Target, a DUF3459 domain-containing protein from Lactobacillus delbrueckii (possibly one domain of it): KSTRCYGKCSIYSCNWRIYYFYKKLIALRHQERILTDGSFELLDTADAVMAYHRENAEDKWLVVCNLTGEEQEVFLPDKVKEVLLANGPVPEDLSAAVLPAYVAFLCRVKK

Starting binder, a nanobody (VHH): DVQLQESGGGSVQAGGSLTLSCTASGLTSPPLMMGWYRQAPGKERELIATIGRRGKIYYKDSVQGRFIITRDNTGDNTKSTVTLQMNRLKPEDTAVYYCNTIIDYSYRRTWGQGTRVTVSS

In silico complex, binder last:
Amino acid sequence: KSTRCYGKCSIYSCNWRIYYFYKKLIALRHQERILTDGSFELLDTADAVMAYHRENAEDKWLVVCNLTGEEQEVFLPDKVKEVLLANGPVPEDLSAAVLPAYVAFLCRVKK
Amino acid sequence: DVQLQESGGGSVQAGGSLTLSCTASGLTSPPLMMGWYRQAPGKERELIATIGRRGKIYYKDSVQGRFIITRDNTGDNTKSTVTLQMNRLKPEDTAVYYCNTIIDYSYRRTWGQGTRVTVSS
């Protein structure tokens, strides 16, 4: 009989996906001026989802994070140009999309 | 393969009502998202309403309060039907309406053939 060493995500294990994503995002802030000096806009999303833009003259970047252990619908006007950092699948069209639990990503979007 | 069958369009005078229906068949589980887009002549296709499998609903501002989206699955999860009740129709609602589904996290979209709605003044 195989004894599976916790083959299932626990609440603490699932939260590490978010932690690891933000750890990498913070490291990128040291390298990318858009993440320190670009304009900031927090997007109006449900409490379960955090989303914001960073924008300068050349680029517009989007961060999206599903903070919960449940899938979450998102309705954002953005079209993804390039995924820069992600811990799961990223929809190309965010106008009517569903994010898996604890998925987070950083992407370039159309200005 | 998933197939979409749309029904319910037509012509109506301003202030009238129509109901659009779209059934997705060939499913193994409820789609992540179902909804309706529309496209008027010379304009881009626009999202008007969606409903997720957990029941969360979005409406475009111009239809909120007038349109009602609902969704039902068969008990064996092989079919899902999305319905758009359109009330107090205006000539500006004249368009081809497209059913749309997103089945899973591949985010691949399946589109219906389009249903014409004409609202005369």

The site comprised two stretches of target strand and loop. One presented acidic Glu70, Glu71 and Glu73 beside Phe75; the other, from Pro89 to Pro100, was largely nonpolar but included Asp93 and Ser95. Numbering is sequential along each chain and follows no antibody scheme.

All structures and binding effects described here were computed, not measured. Each mutant was built on the template, meaning the best nanobody so far, initially the starting binder.

## Mutant 1: Tyr105Leu

Binder Tyr105, in CDR3, hydrogen-bonded to target Glu71 and lay against target Val98, Leu99 and Pro100. Its replacement by leucine was strongly disfavored by the calculation. No reliable complex emerged, possibly because leucine kept the hydrophobic character but offered neither a broad ring nor a hydroxyl.

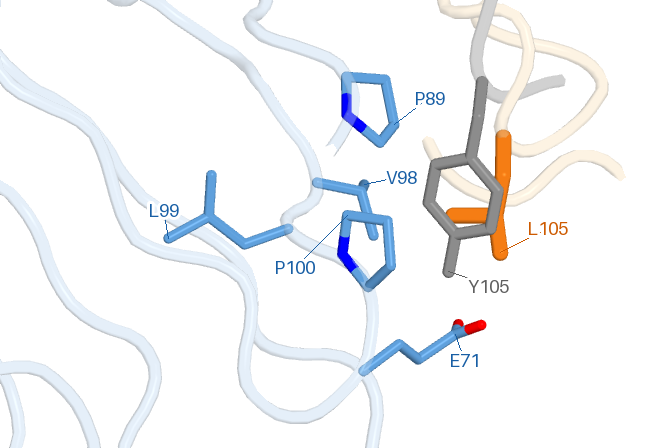
Tyr105Leu is shown near target Glu71, Val98 and Pro100, with the old side chain gray, the new one orange and target residues blue. Each close-up shows one of several predicted models, with close polar atoms joined by dashes; the text follows the consensus of the predictions, so the two can differ.

## Mutant 2: Met33Arg

Arginine replaced Met33 in CDR1, which touched target Glu73, Phe75, Ala96 and Val98. The mutation was predicted to diminish binding, and the binder's placement became uncertain. Although a glutamate was nearby, the other neighbors were nonpolar and probably accommodated a charge poorly.

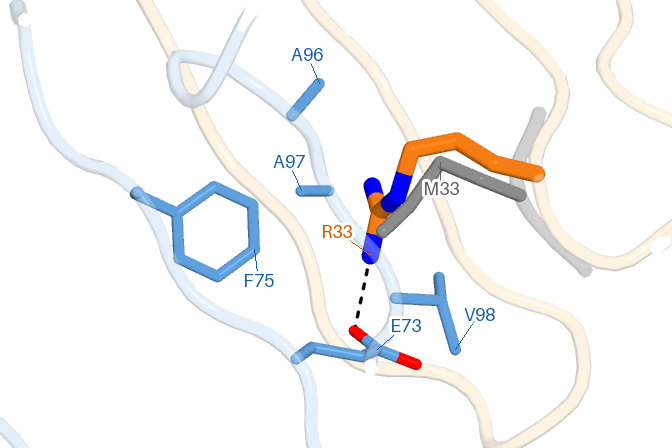
Met33Arg is shown with target Glu73, Phe75, Ala96 and Val98.

## Mutant 3: Leu32Thr

Binder Leu32, also in CDR1, rested against target Val98 and was changed to threonine. This mutant was far inferior by the score. Its contacts could not be assigned, but a shorter, more polar side chain may have covered the valine less well or altered the shape of CDR1.

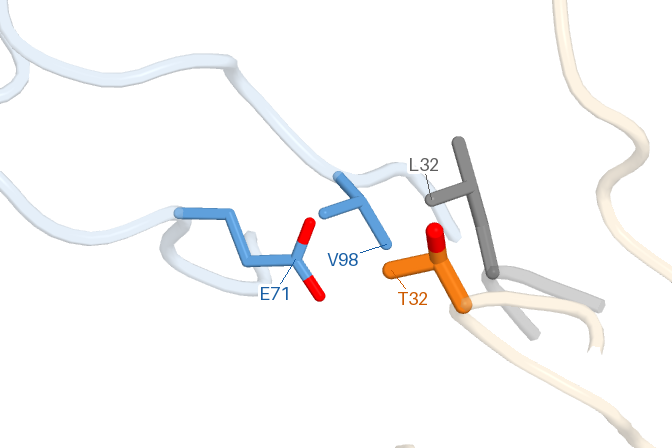
Leu32Thr is overlaid on the template's pose beside target Glu71 and Val98.

## Mutant 4: Arg53Asn

In CDR2, binder Arg53 formed a salt bridge with target Glu71. Asparagine at this position was disfavored by the calculation and left the binding mode unresolved. Being neutral and shorter, it could not reproduce the ion pair, which likely accounted for the setback.

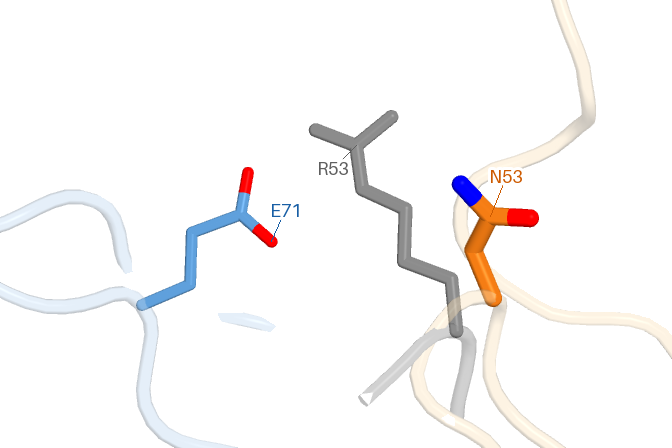
Arg53Asn is shown beside target Glu71.

## Mutant 5: Tyr105Met

Methionine took the place of the CDR3 tyrosine that linked target Glu71 with target Val98, Leu99 and Pro100. The change was predicted to diminish binding greatly, and no dependable arrangement was found. A flexible nonpolar chain seemed no more able than leucine to stand in for a rigid ring with a polar tip.

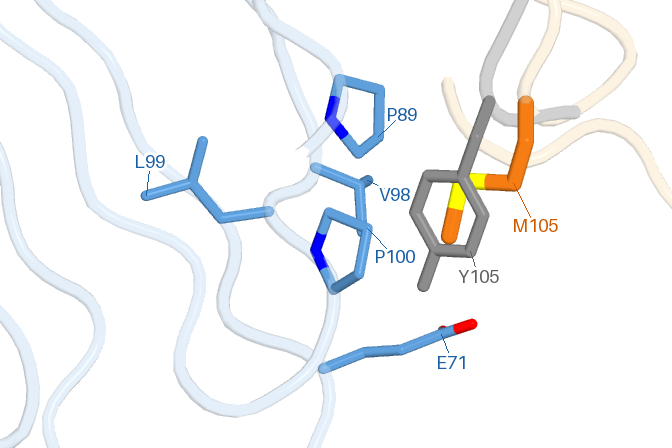
Tyr105Met appears with target Glu71, Val98, Leu99 and Pro100.

## Mutant 6: Gly52Tyr + Tyr105Ile

Binder Gly52, in CDR2, only grazed target Glu73, while binder Tyr105 engaged target Glu71 and Val98 through Pro100. Changing them to tyrosine and isoleucine gave a mutant far inferior by the score, without a trustworthy docking geometry. Losing Tyr105 could have sufficed, so the effect of tyrosine at position 52 remained unknown.

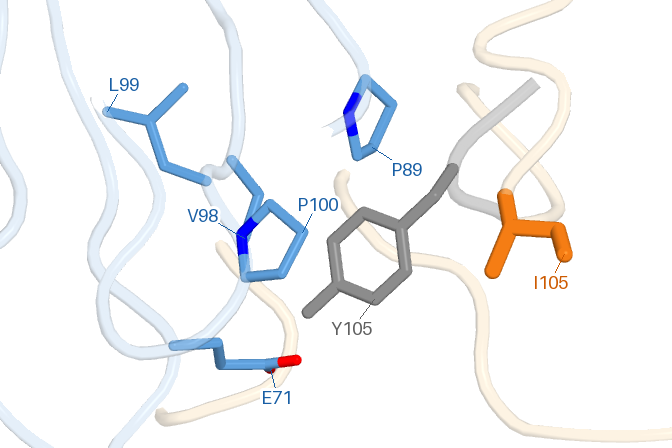
Tyr105Ile is overlaid on the template's pose near target Glu71, Val98 and Pro100.

## Mutant 7: Gly52Thr

Threonine was placed at CDR2 position 52, where glycine made only marginal contact with target Glu73. The mutation was favored by the calculation, and this mutant became the template.

Binder Thr52 hydrogen-bonded to target Glu73 and pressed against both it and target Val98, suggesting that a side chain here filled unused space between the two target stretches. Binder Arg54 gained a salt bridge to target Glu73. Binder Met33 exchanged its contacts with target Glu73 and Phe75 for one with Ala97, and framework Leu47 lost contact with target Ala96.

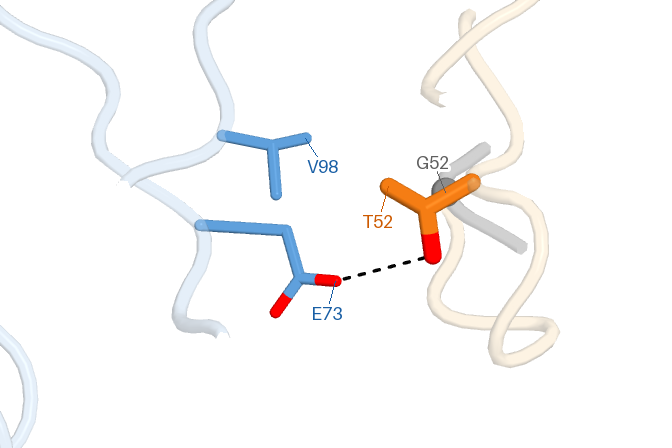
Gly52Thr is shown with target Glu73 and Val98.

## Mutant 8: Leu32Arg + Tyr105Leu

In the new template, binder Leu32 only brushed target Glu71 and Val98, while binder Tyr105 retained its hydrogen bond and nonpolar contacts. Arginine and leucine at these positions were predicted to diminish binding sharply. The complex could not be modelled with confidence. Since Tyr105Leu alone had behaved similarly, the result showed only that Arg32 did not rescue it.

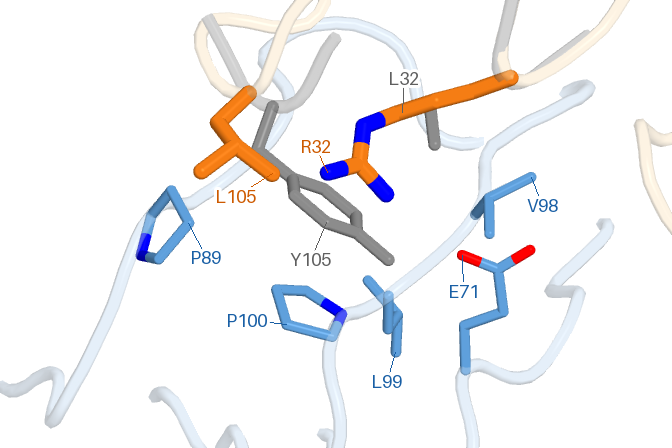
Leu32Arg + Tyr105Leu is overlaid on the template's pose near target Glu71, Val98 and Pro100.

## Mutant 9: Tyr107Leu

Binder Tyr107, in CDR3, lay along target Pro89, Val90 and Pro91 and hydrogen-bonded to the backbone of target Val98. Leucine here was heavily disfavored by the calculation, leaving the binder's orientation in doubt. Aromatic rings stack well against prolines, and leucine probably forfeited that fit along with the hydrogen bond.

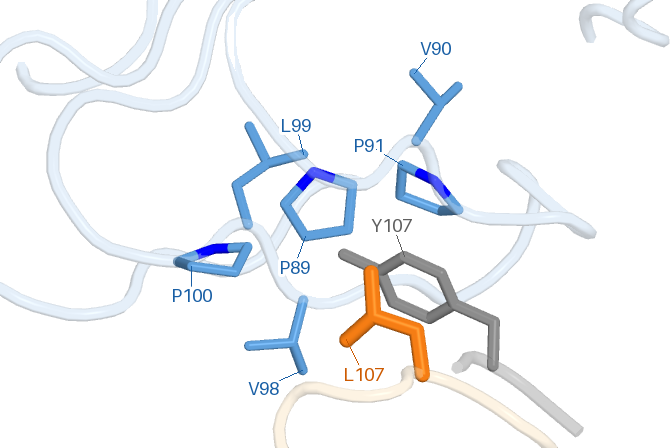
Tyr107Leu appears beside target Pro89, Val90, Pro91 and Val98.

## Mutant 10: Tyr107Trp

The same tyrosine, spanning the target's Pro89 to Pro91 loop and Val98 backbone, was changed to tryptophan. By the score, the mutant was far inferior, and it yielded no reliable contacts. Aromatic character alone was apparently insufficient: the indole is bulkier and places its hydrogen-bond donor differently.

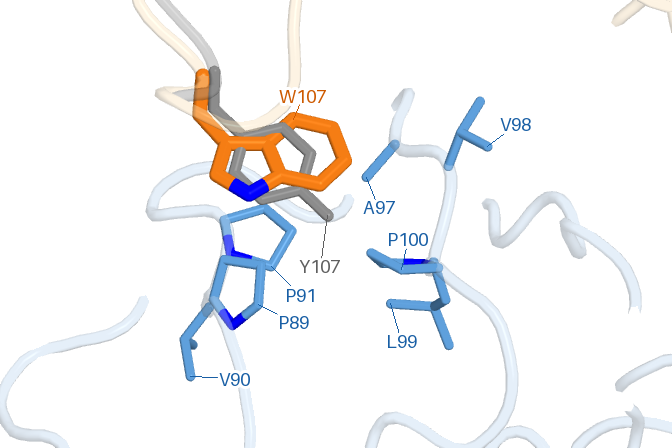
Tyr107Trp is shown with target Pro89, Pro91, Ala97 and Val98.

## Mutant 11: Leu32Val + Tyr107Trp

Valine replaced binder Leu32, at the fringe of target Glu71 and Val98, and tryptophan replaced binder Tyr107 on the target's proline-rich loop. The pair was strongly disfavored by the calculation and gave no well-defined complex. Tyr107Trp could explain this unaided, so the valine could not be judged separately.

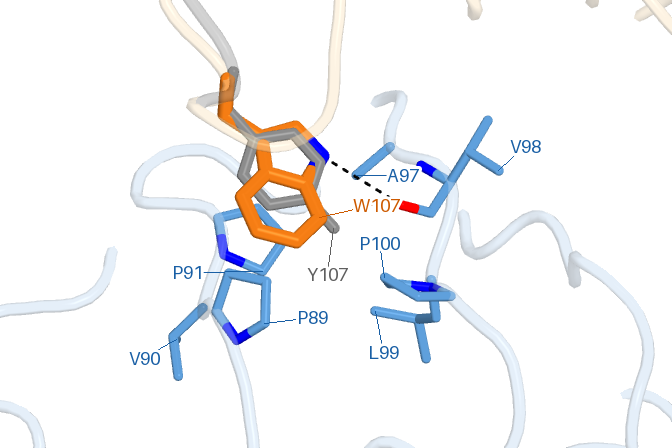
The Tyr107Trp mutation of this pair is shown near target Pro89, Pro91 and Val98.

## Mutant 12: Lys56Gly + Arg109Ser

Binder Lys56, in CDR2, leaned on target Glu73, and binder Arg109, in CDR3, formed a salt bridge with target Asp93. Changing them to glycine and serine was predicted to boost binding, and both mutations entered the template.

The backbone of Gly56 hydrogen-bonded to target Glu73, whereas Ser109 had no persistent target partner. Binder Tyr58 shifted from target Phe75 to Ser95, binder Met33 lost target Ala96, and binder Arg54 lost its salt bridge to target Glu73. Glycine may have let the CDR2 backbone approach more closely, but neither mutation was tested alone. The salt bridge to target Asp93 was dispensable in this combination.

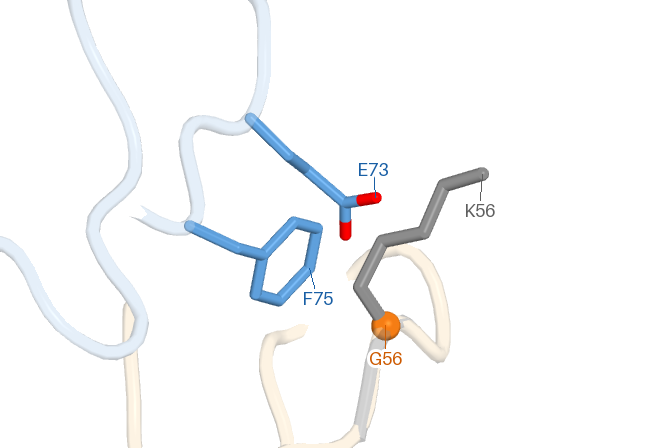
Lys56Gly is shown near target Glu73 and Phe75, with the previous binder overlaid on the new pose.

## Mutant 13: Tyr58Gln + Tyr105His

Glutamine replaced CDR2 Tyr58, which touched target Ser95, and histidine replaced CDR3 Tyr105, which engaged target Glu71 and Val98 through Pro100. The mutant was far inferior by the score and could not be placed reliably. Histidine's smaller ring may have failed to span tyrosine's contacts, although losing Tyr58 could also have contributed.

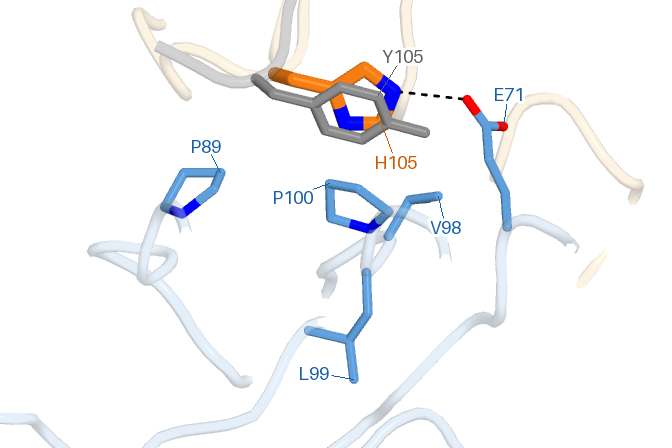
Tyr105His appears with target Glu71, Val98, Leu99 and Pro100.

## Mutant 14: Gly56Leu + Tyr58Ile

Both mutations lay in CDR2, where Gly56 made a backbone hydrogen bond to target Glu73 and Tyr58 met target Ser95. Together they were predicted to diminish binding severely. The resulting geometry was uncertain; leucine may have disturbed a turn suited to glycine, but its effect was inseparable from that of the isoleucine.

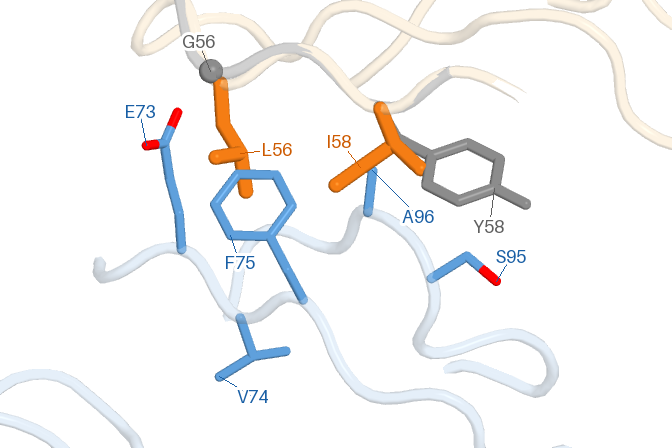
Gly56Leu + Tyr58Ile is overlaid on the template's pose near target Glu73, Phe75 and Ser95.

## Mutant 15: Gly56Tyr

Binder Gly56, with its backbone bond to target Glu73, was changed on its own to tyrosine. This was strongly disfavored by the calculation.

Tyr56 rested against target Glu73 without the hydrogen bond. Binder Met33 gained contacts with target Ala96 and Val98, and binder Tyr58 moved from target Ser95 back to Phe75. The added contacts evidently did not compensate, suggesting that the backbone bond or the loop shape allowed by glycine mattered more.

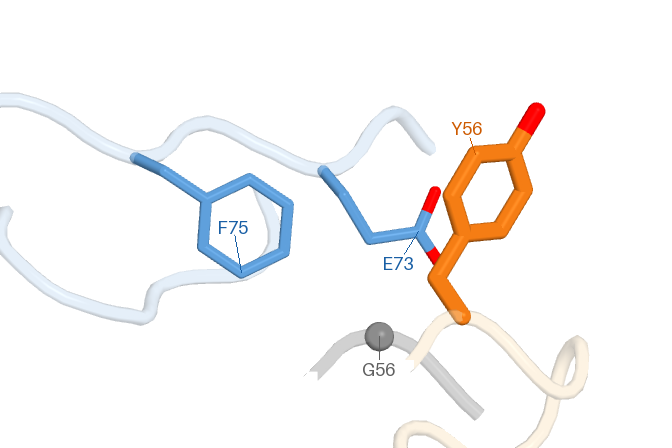
Gly56Tyr is shown beside target Glu73 and Phe75.

## Mutant 16: Thr52Leu

Leucine replaced CDR2 Thr52, which hydrogen-bonded to target Glu73 and touched both it and target Val98. The mutant was superior by the score and became the template.

Leu52 gave up the hydrogen bond but reached target Glu73, Phe75, Ala96 and Val98. Binder Arg54 gained a salt bridge to target Glu70 and a backbone hydrogen bond to target Glu73, and binder Tyr58 regained target Phe75. Binder Met33 and Thr50 lost their respective contacts with target Ala97 and Ala96. Fuller coverage of this mostly nonpolar patch probably outweighed the losses.

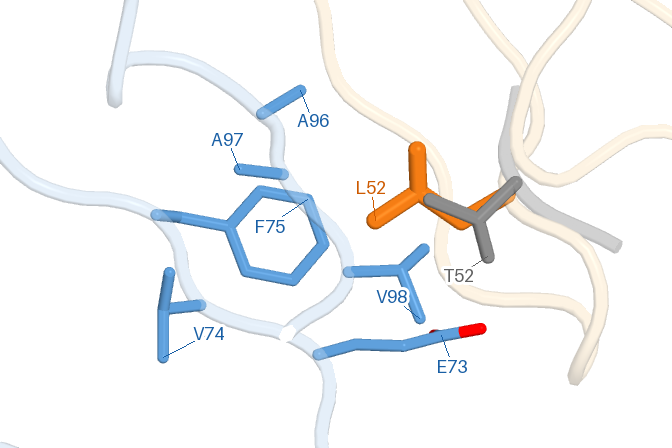
Thr52Leu appears with target Glu73, Phe75, Ala96 and Val98.

## Mutant 17: Leu32Met + Tyr107Trp

Binder Leu32 sat against target Val98, and binder Tyr107 still joined the target's Pro89 to Pro91 loop with the Val98 backbone. Methionine and tryptophan in their places were predicted to diminish binding greatly. No credible binding mode was obtained, as with each earlier Trp107 mutant, making tryptophan the likelier cause.

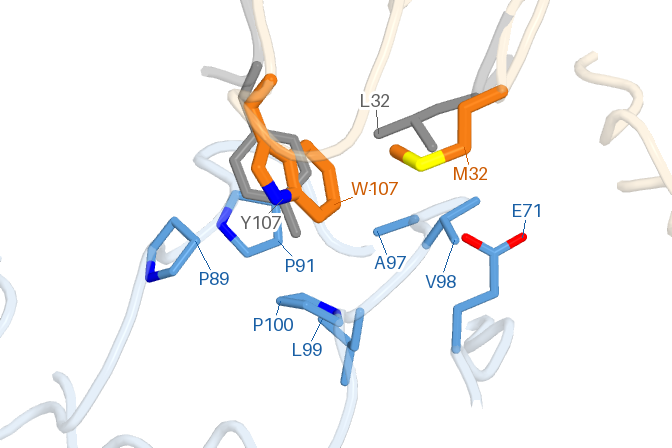
Leu32Met + Tyr107Trp is overlaid on the template's pose near target Glu71, Pro89, Pro91 and Val98.

## Mutant 18: Leu52Lys

Lysine replaced binder Leu52 amid target Glu73, Phe75, Ala96 and Val98. The result was far inferior by the score, with an ill-defined interface. Pairing with the glutamate was conceivable, but burying a charge among the nonpolar neighbors probably cost more than it returned.

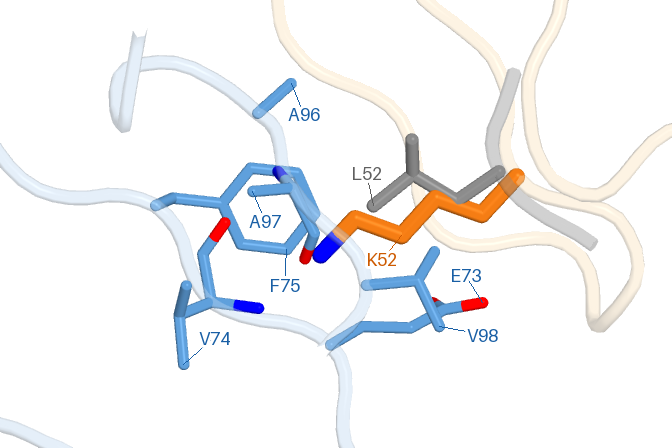
Leu52Lys is overlaid on the template's pose with target Glu73, Phe75, Ala96 and Val98.

## Final design and target preferences

The best design was mutant 16: DVQLQESGGGSVQAGGSLTLSCTASGLTSPPLMMGWYRQAPGKERELIATILRRGGIYYKDSVQGRFIITRDNTGDNTKSTVTLQMNRLKPEDTAVYYCNTIIDYSYRSTWGQGTRVTVSS

It carried Gly52Leu + Lys56Gly + Arg109Ser relative to the starting binder, was far superior to it by the score, and had a confidently predicted interface.

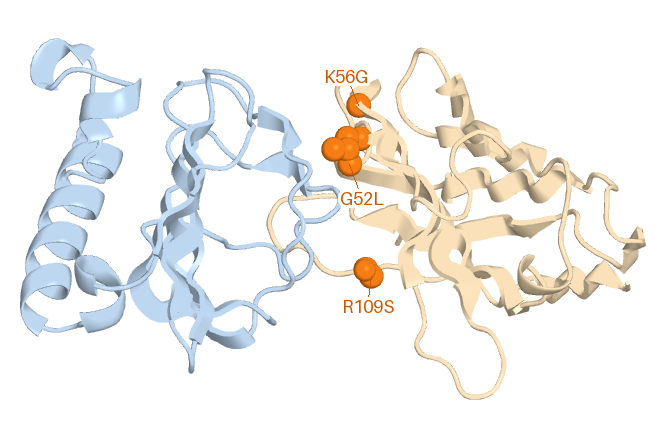
The final complex is shown with the target pale blue, the binder pale orange and side chains that differ from the start as orange spheres.

The predictions favored an interface carried by CDR2 and CDR3. In CDR3, they called for tyrosine at positions 105 and 107, each combining nonpolar contact near target prolines with a hydrogen bond, to target Glu71 and the Val98 backbone respectively. In CDR2, they favored hydrophobic leucine at 52 against target Phe75, Ala96 and Val98, arginine at 53 opposite target Glu71, and glycine at 56 with its backbone bonded to target Glu73. Binder Arg54 added a salt bridge to target Glu70, and binder Tyr58 covered target Phe75, Ser95 and Ala96, though neither was varied alone. In CDR1, leucine was preferred to threonine at 32, beside target Val98.

The predictions argued against replacing either CDR3 tyrosine, even with another aromatic residue, against bulk at binder position 56, and against positive charge at binder positions 33 and 52. Despite the site's glutamates, basic side chains appeared to suit its acidic edge, while the patch around target Val98 favored nonpolar cover.